A phenylalanine projects from a helix beside an open strand edge, marking the binding site on this target, a bacterial thioesterase domain-containing protein. The structures here are computed, so every effect on binding is a prediction rather than a measurement.

The target sequence: MKSSSIKLRVRYPETDKMGVVHHTNYFVYFEMGRLEYLRSLGLPYPELEKENTQLAVLEAHCKYKAPARFDDVLVVETWLSGLSYAQMELSYKIWREEASDEDSRGTSPHTATQPRTLLAEGSTTLVCIDDNLKLKRIPDRIRNILPSEDTA

The starting design, a 90-residue minibinder: SPPHRLLLVTIRFTLPTAEGEKDYTVKVYLERDPDDPEGRPAAITVYLDGRLIKVFDVTGASDRAVARLRAGDAAFRVENLDEVFEVIEQ

Folding the sequences together gives this model.
């Protein structure tokens, strides 16, 4: 299953007095990852809204493993993990990029990513609805990520 | 016939504690005005493990505004859920 990743740098408003990211902001990071994931499928959220379509969050879960702090560089990885007629599940991992000892060697980057620490993982369950809260079918552009019904 | 209270979203947190991992559940509801024959929105309520921790007055909100709230652009920013974590951290 294809995934999407974004990078962001933690800012002071996201943190408490000790510079630790408030737990609620991890769901904002999930939202940022979700919005860019949808954009990568050709479904920027404003276009959904113009089509009288909302993807409402019914359920969200975040399992916290390690804190994020001011000025950390985070990678938010997002992928589709479930799909039905009107619902979809997206899964997330949030990583912190760590300083690399390779900087001291001055070598060109290789295809290996920066060392990173898993900070959190989670999921959101979304339902497709119109502005009157009536169910709608998940758009084909999302549905087309999964194998078609003509596979046996 | 529709209930005066509609569950909008369930949010779960799994946090490490001194005694291992602990799960917390936040539920966010739309409260409809029971005296309004059209059942228009009146409040958003936030519960932590069944305990009411926050109430937002949304009297006059349109169905479109409610749909956008449900779309998550405000659900995780329900007026800064800091109170949830303050209660947990005690």
């Amino acid at each position: 299953m294809k995934s999407s990743s974004i990078k962001l740098r933690v800012r002071y408003p996201e943190t408490d007095k000790m510079g630790v990211v408030h737990h609620t902001n991890y769901f904002v990071y999930f939202e940022m990852g979700r919005l860019e994931y949808l954009r990568s499928l050709g479904l920027p959220y404003p276009e959904l809204e113009k089509e009288n379509t909302q993807l409402a969050v019914l359920e969200a879960h975040c399992k916290y493993k390690a804190p994020a702090r001011f000025d950390d560089v985070l990678v938010v990885e997002t992928w589709l993990s479930g799909l039905s007629y009107a619902q979809m599940e997206l899964s997330y991992k949030i990583w912190r990029e760590e300083a690399s000892d390779e900087d001291s060697r001055g070598t060109s980057p290789h295809t290996a990513t920066q060392p990173r620490t898993l900070l959190a993982e989670g999921s959101t369950t979304l339902v497709c609805i119109d502005d009157n809260l009536k169910l709608k079918r998940i758009p084909d552009r999302i549905r087309n990520i999964l194998p078609s019904e003509d596979t046996a | 016939s529709p209930p005066h209270r509609l569950l909008l979203v369930t949010i779960r947190f799994t946090l490490p504690t001194a005694e291992g991992e602990k799960d917390y559940t936040v539920k966010v509801y739309l409260e409809r005005d029971p005296d309004d024959p059209e059942g228009r929105p009146a409040a958003i309520t936030v519960y932590l493990d069944g305990r009411l921790i926050k109430v937002f007055d949304v009297t006059g909100a349109s169905d479109r505004a409610v749909a956008r709230l449900r779309a998550g652009d405000a659900a995780f920013r329900v007026e800064n859920l800091d109170e949830v974590f303050e209660v947990i951290e005690q």

That phenylalanine is the target's F27. The binder's first strand runs along the neighboring strand edge, where its T10, R12 and T14 make backbone hydrogen bonds to the target's L58, A60, C62 and Y64. Binder residues I11, F13 and F76 rest against F27, while L81 and F85, on the binder's second helix, cover the target's T24. Every swap is made in the binder, starting from the running best.

The first trial, D73S, changes a loop aspartate that grazes the target's E31. It yields a binder predicted to grip about as firmly as the starting design. Serine grazes E31 too, and the binder's A71 gains contact with the target's A56. Shedding a negative charge near a glutamate seems to matter little at such a loose contact, and the swap is left behind.

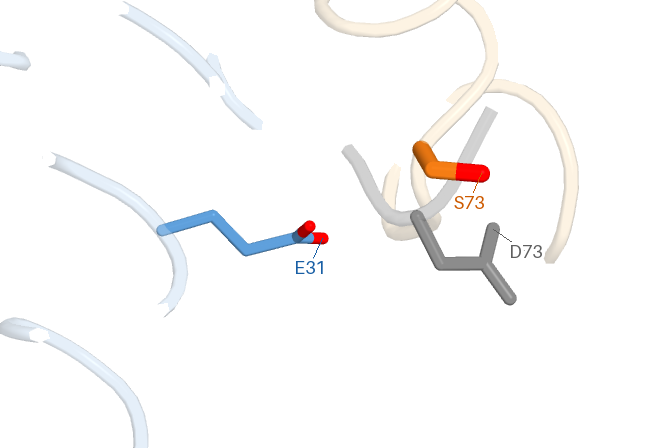
D73S beside the target's E31, with the old side chain in gray, the new one in orange and target residues in blue. Throughout, dashed lines are the polar contacts of just the one model drawn; only those that persist from model to model count as bonds in the text.

Next, T14Y replaces a first-strand threonine that pairs with the target's backbone, hydrogen-bonds to its H61 and leans on its K63. Carrying T14Y, the binder is expected to attach far less firmly. No reliable bound arrangement emerges. Threonine is compact and favors strands, so a large ring here may disturb the pairing.

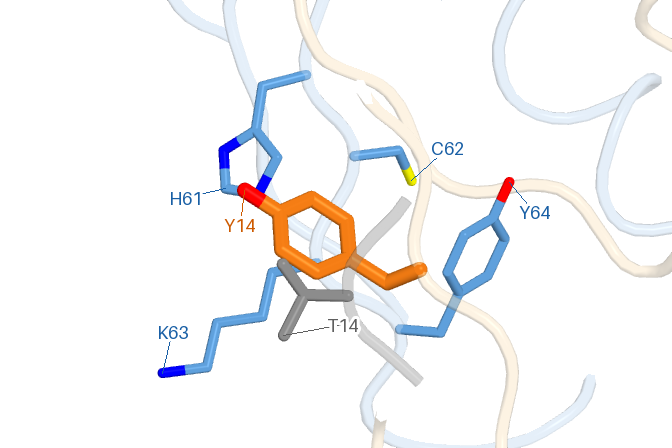
T14Y, laid onto the earlier design's pose, with the target's H61, C62, K63 and Y64.

S62T alters a loop serine that makes no lasting contact with the target. When it is applied, predicted binding stays about the same. Threonine is equally uninvolved, so its extra methyl group probably has nothing to meet.

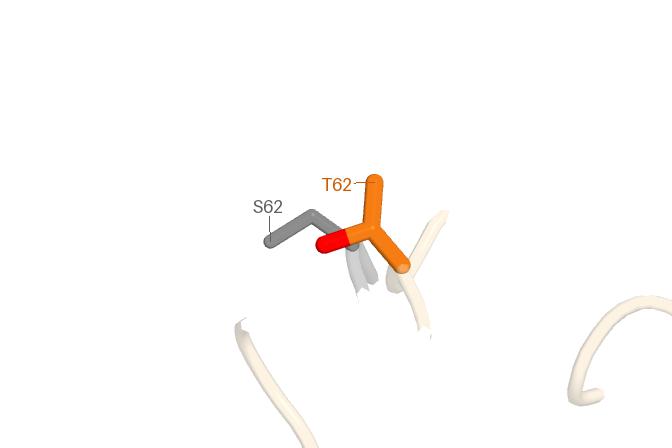
S62T, with no target residue near enough to draw.

E21I/D63M/R70K/E89Q touches several regions. On the binder's second strand, E21 forms a salt bridge with the target's K63. On its first helix, D63 brushes the target's D131 and N132, and R70 makes a backbone hydrogen bond to V57. E89, ending the second helix, just reaches the target's H23. There is reason to expect much weaker binding from this set. The variant cannot be placed with confidence. Isoleucine cannot keep the salt bridge, which may contribute, but no swap is isolated.

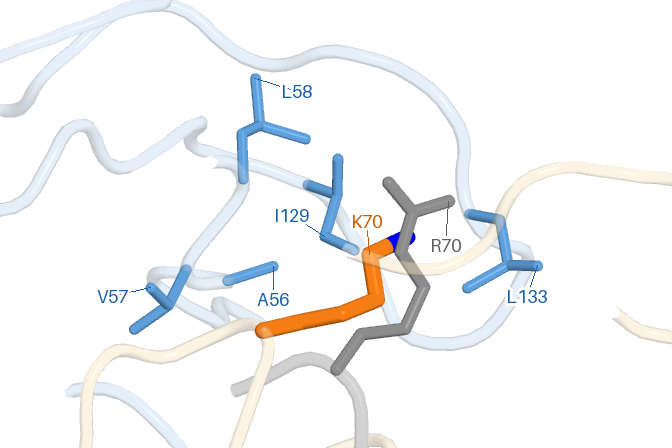
R70K, laid onto the earlier design's pose, near the target's A56, V57, L58, I129 and L133.

R12Y/T14H/D82E/F85S involves both the first strand and the second helix. Besides pairing with the target's backbone, R12 forms a salt bridge with its E59, and both R12 and T14 contact its H61. D82 skims the target's T24, and F85 lies against H23 and T24. The predicted effect on binding is a large reduction, with no dependable pose. A ring at position 14 may again be at fault, though losing the arginine's charge or the phenylalanine's nonpolar surface could matter as much.

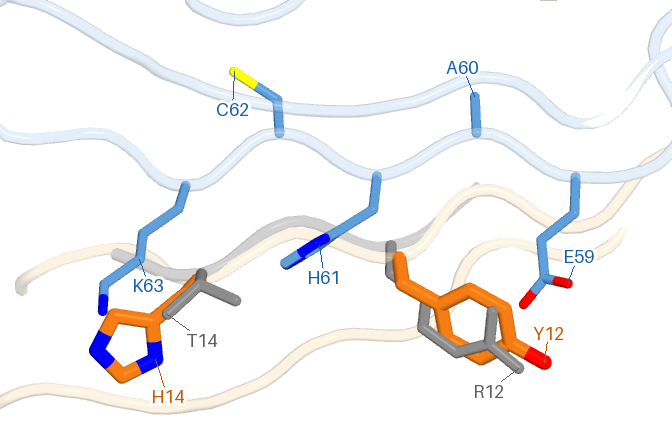
R12Y/T14H, laid onto the earlier design's pose, along the target's E59, A60, H61, C62 and K63.

D63E lengthens the first-helix aspartate that brushes the target's D131 and N132. Relative to the running best, it leaves the modeled association essentially unaltered. Glutamate holds no consistent contact, suggesting that the original touch contributes little.

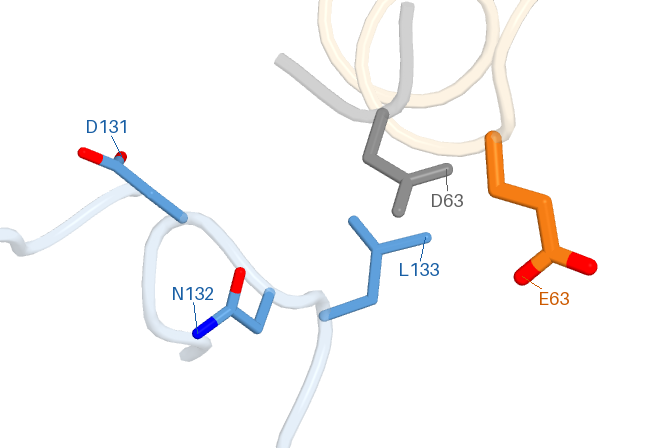
D63E near the target's D131, N132 and L133.

T10M/D63G/R64N/R68N changes T10, whose backbone pairs with the target's L58 and A60, along with D63 and two first-helix arginines. R64 forms a salt bridge with the target's D131, and R68 with its E49. This yields a binder predicted to grip far less firmly, and its position on the target is unresolved. Asparagine cannot supply either salt bridge, glycine tends to loosen helices, and methionine favors strands less than threonine does. Any of these could be responsible.

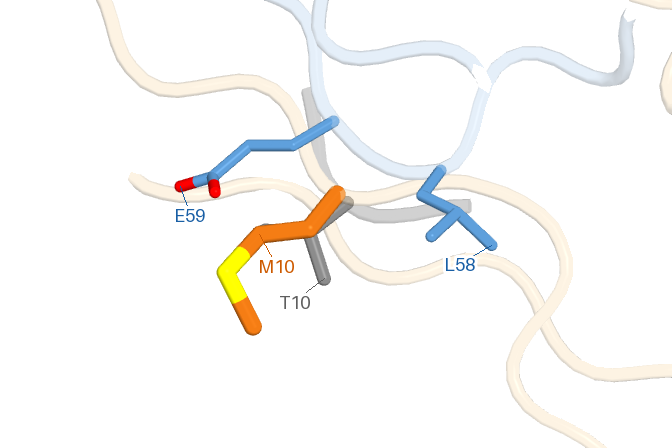
T10M, laid onto the earlier design's pose, beside the target's L58 and E59.

R77I replaces a second-helix arginine that has no stable contact with the target. Carrying it, the binder is predicted to attach more firmly. Isoleucine settles against the target's F27, and its neighbors engage as well: the binder's A74 meets V28 and E31, and its V78 meets T24. A compact nonpolar side chain probably suits the aromatic ring better than a long charged one, letting the two helices sit together. This design becomes the running best.

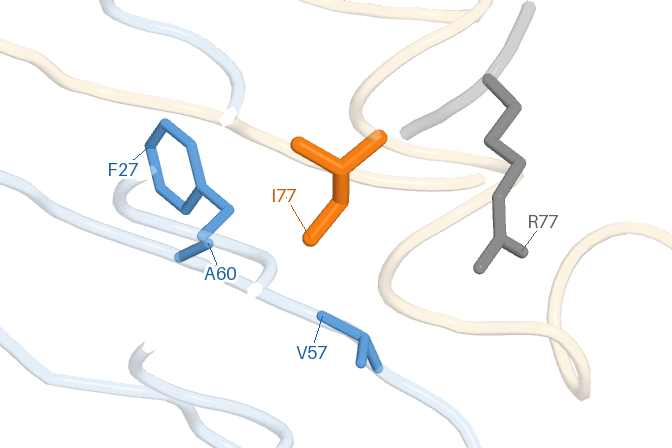
R77I, with the old binder laid onto the new pose, near the target's F27, V57 and A60.

A61L/D73S/D82N/E86R revisits position 73 in this new setting. D73 now sits close to the like charge of the target's E31, while forming a salt bridge with its R34 and touching V57. A61, in a loop, and D82 and E86, on the second helix, make no sustained contact. When the set is applied, modeled binding strengthens. S73 only grazes E31, N82 lightly touches T24, L61 and R86 stay clear, and the binder's I77 gains the target's V57. Relief of repulsion at E31 may outweigh the lost salt bridge, but D73S alone was neutral earlier, so the credit stays with the group. All four swaps join R77I in the running best.

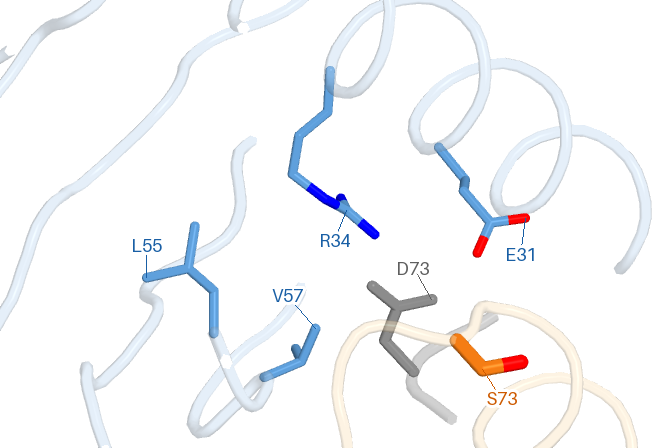
D73S among the target's E31, R34, L55 and V57.

In I11V/E21Q/A67M/R70E, first-strand I11 starts against the target's F27 and first-helix A67 against its L133. E21 now only skims the target's K63, and R70 skims A56, V57 and L58. There is reason to expect weaker binding. V11 touches F27 and A60, M67 keeps L133, and E70 remains marginal. Hydrogen bonds appear from Q21 to the target's K63 and from N82 to its T24, while the binder's A71 loses Q54. These contacts do not clearly explain the decline.

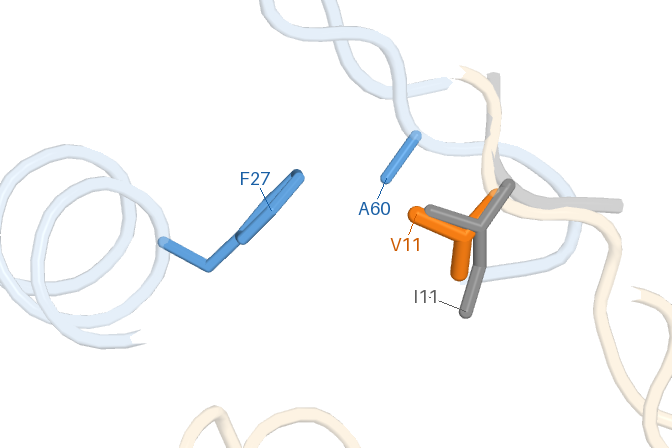
I11V beside the target's F27 and A60.

I11W/G72Y/S73R/L81W puts larger side chains at four positions. I11 contacts the target's F27, L81 contacts T24 and F27, and loop residues G72 and S73 graze E31. Judged against the running best, the predicted effect is a large reduction. W11 meets A60 instead of F27, W81 keeps the leucine's partners, and Y72 and R73 make only glancing contacts. The binder's T14 regains its hydrogen bond to H61, but I77 loses F27 and V57, and A74 no longer nestles against E31. The combined bulk plausibly pushes the second helix out of place.

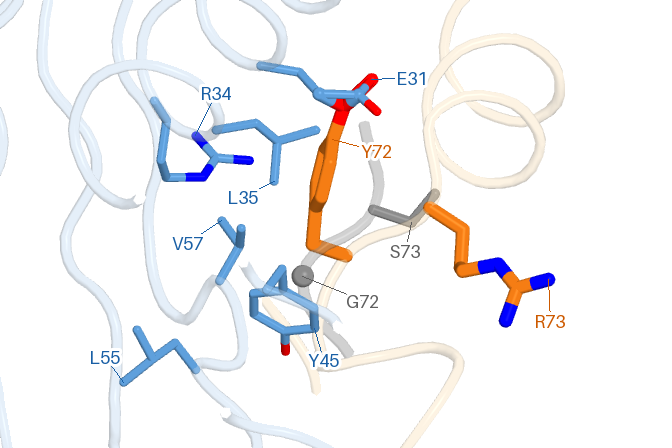
G72Y/S73R near the target's E31, R34, L35, Y45, L55 and V57.

A65D adds a charge at a first-helix alanine that does not engage the target. Relative to the running best, the predicted association is about the same. Aspartate finds no partner either and probably faces solvent.

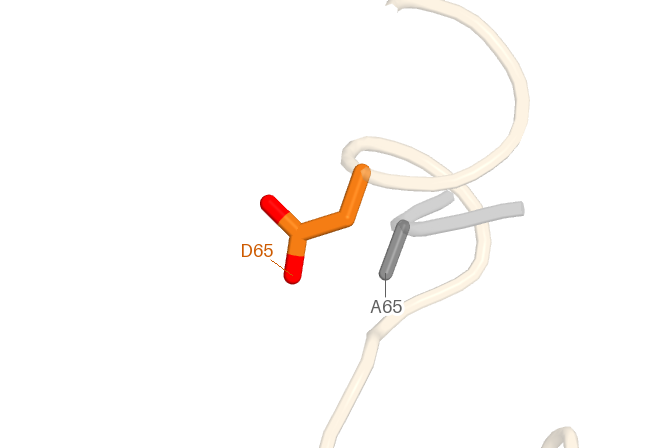
A65D, with no target residue within drawing range.

A74H enlarges a second-helix alanine that sits against the target's V28 and E31, with a backbone hydrogen bond to E31. It yields a binder expected to grip less firmly. Histidine keeps those contacts and adds another hydrogen bond to E31, while the binder's I11 gains the target's A60. No lost contact accounts for the result, though a ring may be awkward to fit or costly to desolvate where a methyl group sufficed.

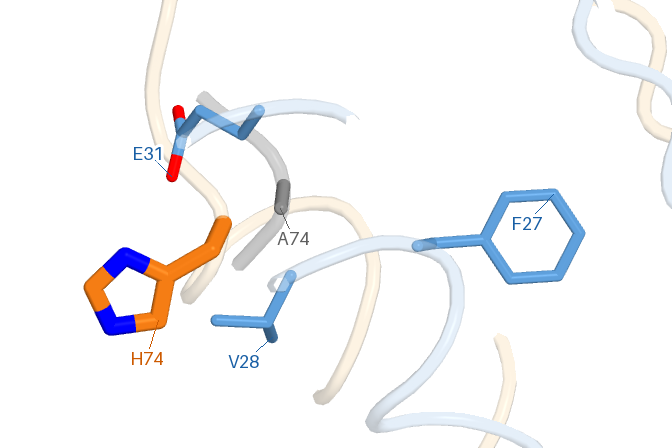
A74H beside the target's F27, V28 and E31.

V9D changes a first-strand valine that rests on the target's V57 and L58. Carrying it, the binder is predicted to attach far less firmly. Aspartate hardly reaches either residue. Gains elsewhere do not compensate, although the binder's T10 meets E59, R64 forms a salt bridge with D131, and the S73 backbone bonds to E31. The likely cost is placing a charged, poor strand former against a nonpolar patch.

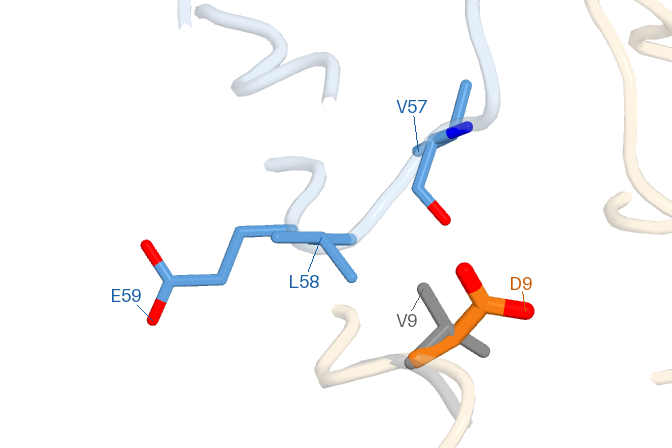
V9D next to the target's V57, L58 and E59.

R5E reverses a charge early in the first strand, where arginine has no regular partner on the target. When it is applied, computed binding persists nearly unchanged. Glutamate also stays out of the interface, which probably explains the tolerance.

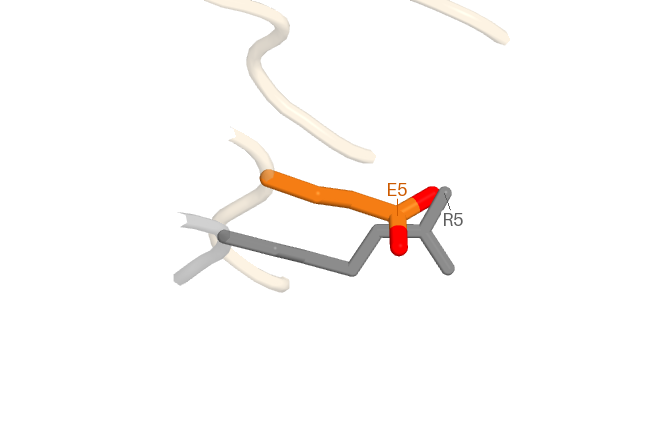
R5E, with no target residue close enough to show.

E89T shortens the glutamate ending the second helix, which in the running best makes no lasting contact. There is reason to expect binding that is neither much stronger nor much weaker. Threonine makes none either, so this position appears peripheral.

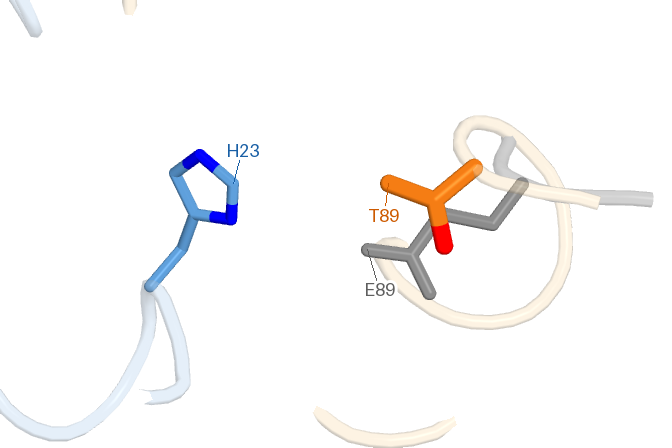
E89T near the target's H23.

L81F exchanges the second-helix leucine lying against the target's T24 and F27 for an aromatic residue. The predicted effect on binding is a reduction. Phenylalanine loses F27 and only skims T24, and the binder's I77 loses V57, although T14 recovers its hydrogen bond to H61. That I77 contact also disappeared in the variant containing L81W, suggesting that a rigid ring here disturbs the seating of the helix.

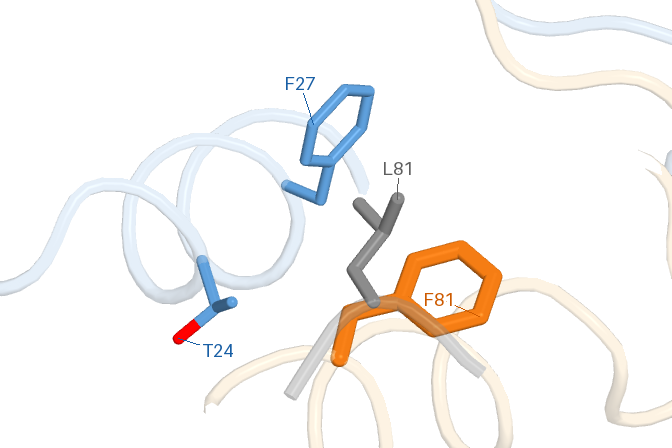
L81F beside the target's T24 and F27.

The best design overall carries A61L/D73S/R77I/D82N/E86R. It is predicted to bind far better than the starting design, and its interface is modeled with confidence.

Its sequence: SPPHRLLLVTIRFTLPTAEGEKDYTVKVYLERDPDDPEGRPAAITVYLDGRLIKVFDVTGLSDRAVARLRAGSAAFIVENLNEVFRVIEQ

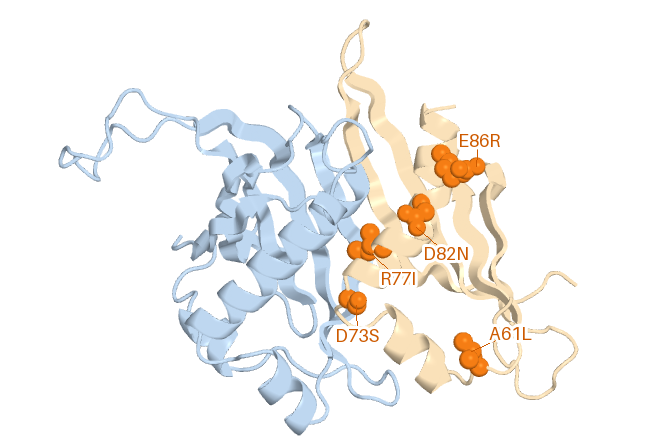
The final complex, with the target in pale blue, the binder in pale orange and the side chains that differ from the start as orange spheres.

The predictions favor a binder that pairs a strand with the target's edge from L58 to Y64 and lays a helix across T24, F27, V28 and E31. On the strand, binder positions 10, 12 and 14 supply the backbone hydrogen bonds, with compact threonine preferred to a ring at 14. Nonpolar side chains accompany them: V9 against the target's V57 and L58, I11 against F27, and F13, L15 and P16 around Y64.

On the helix, the predictions favor a small alanine at 74, a branched aliphatic residue at 77 reaching the target's F27 and V57, and leucine at 81. V78 and F85 complete the cover over the target's T24, though neither is varied alone. Isoleucine at 77 has the clearest support, whereas the other four retained swaps are favored only together.

The changes to avoid are a negative charge at 9, rings at 14, 74 or 81, and bulk added at several places around the target's F27 and E31. Extra hydrogen bonds do not reliably improve predicted binding in these trials. Binder positions 5, 62, 63, 65 and 89 tolerate the single swaps tried, but offer no predicted gain.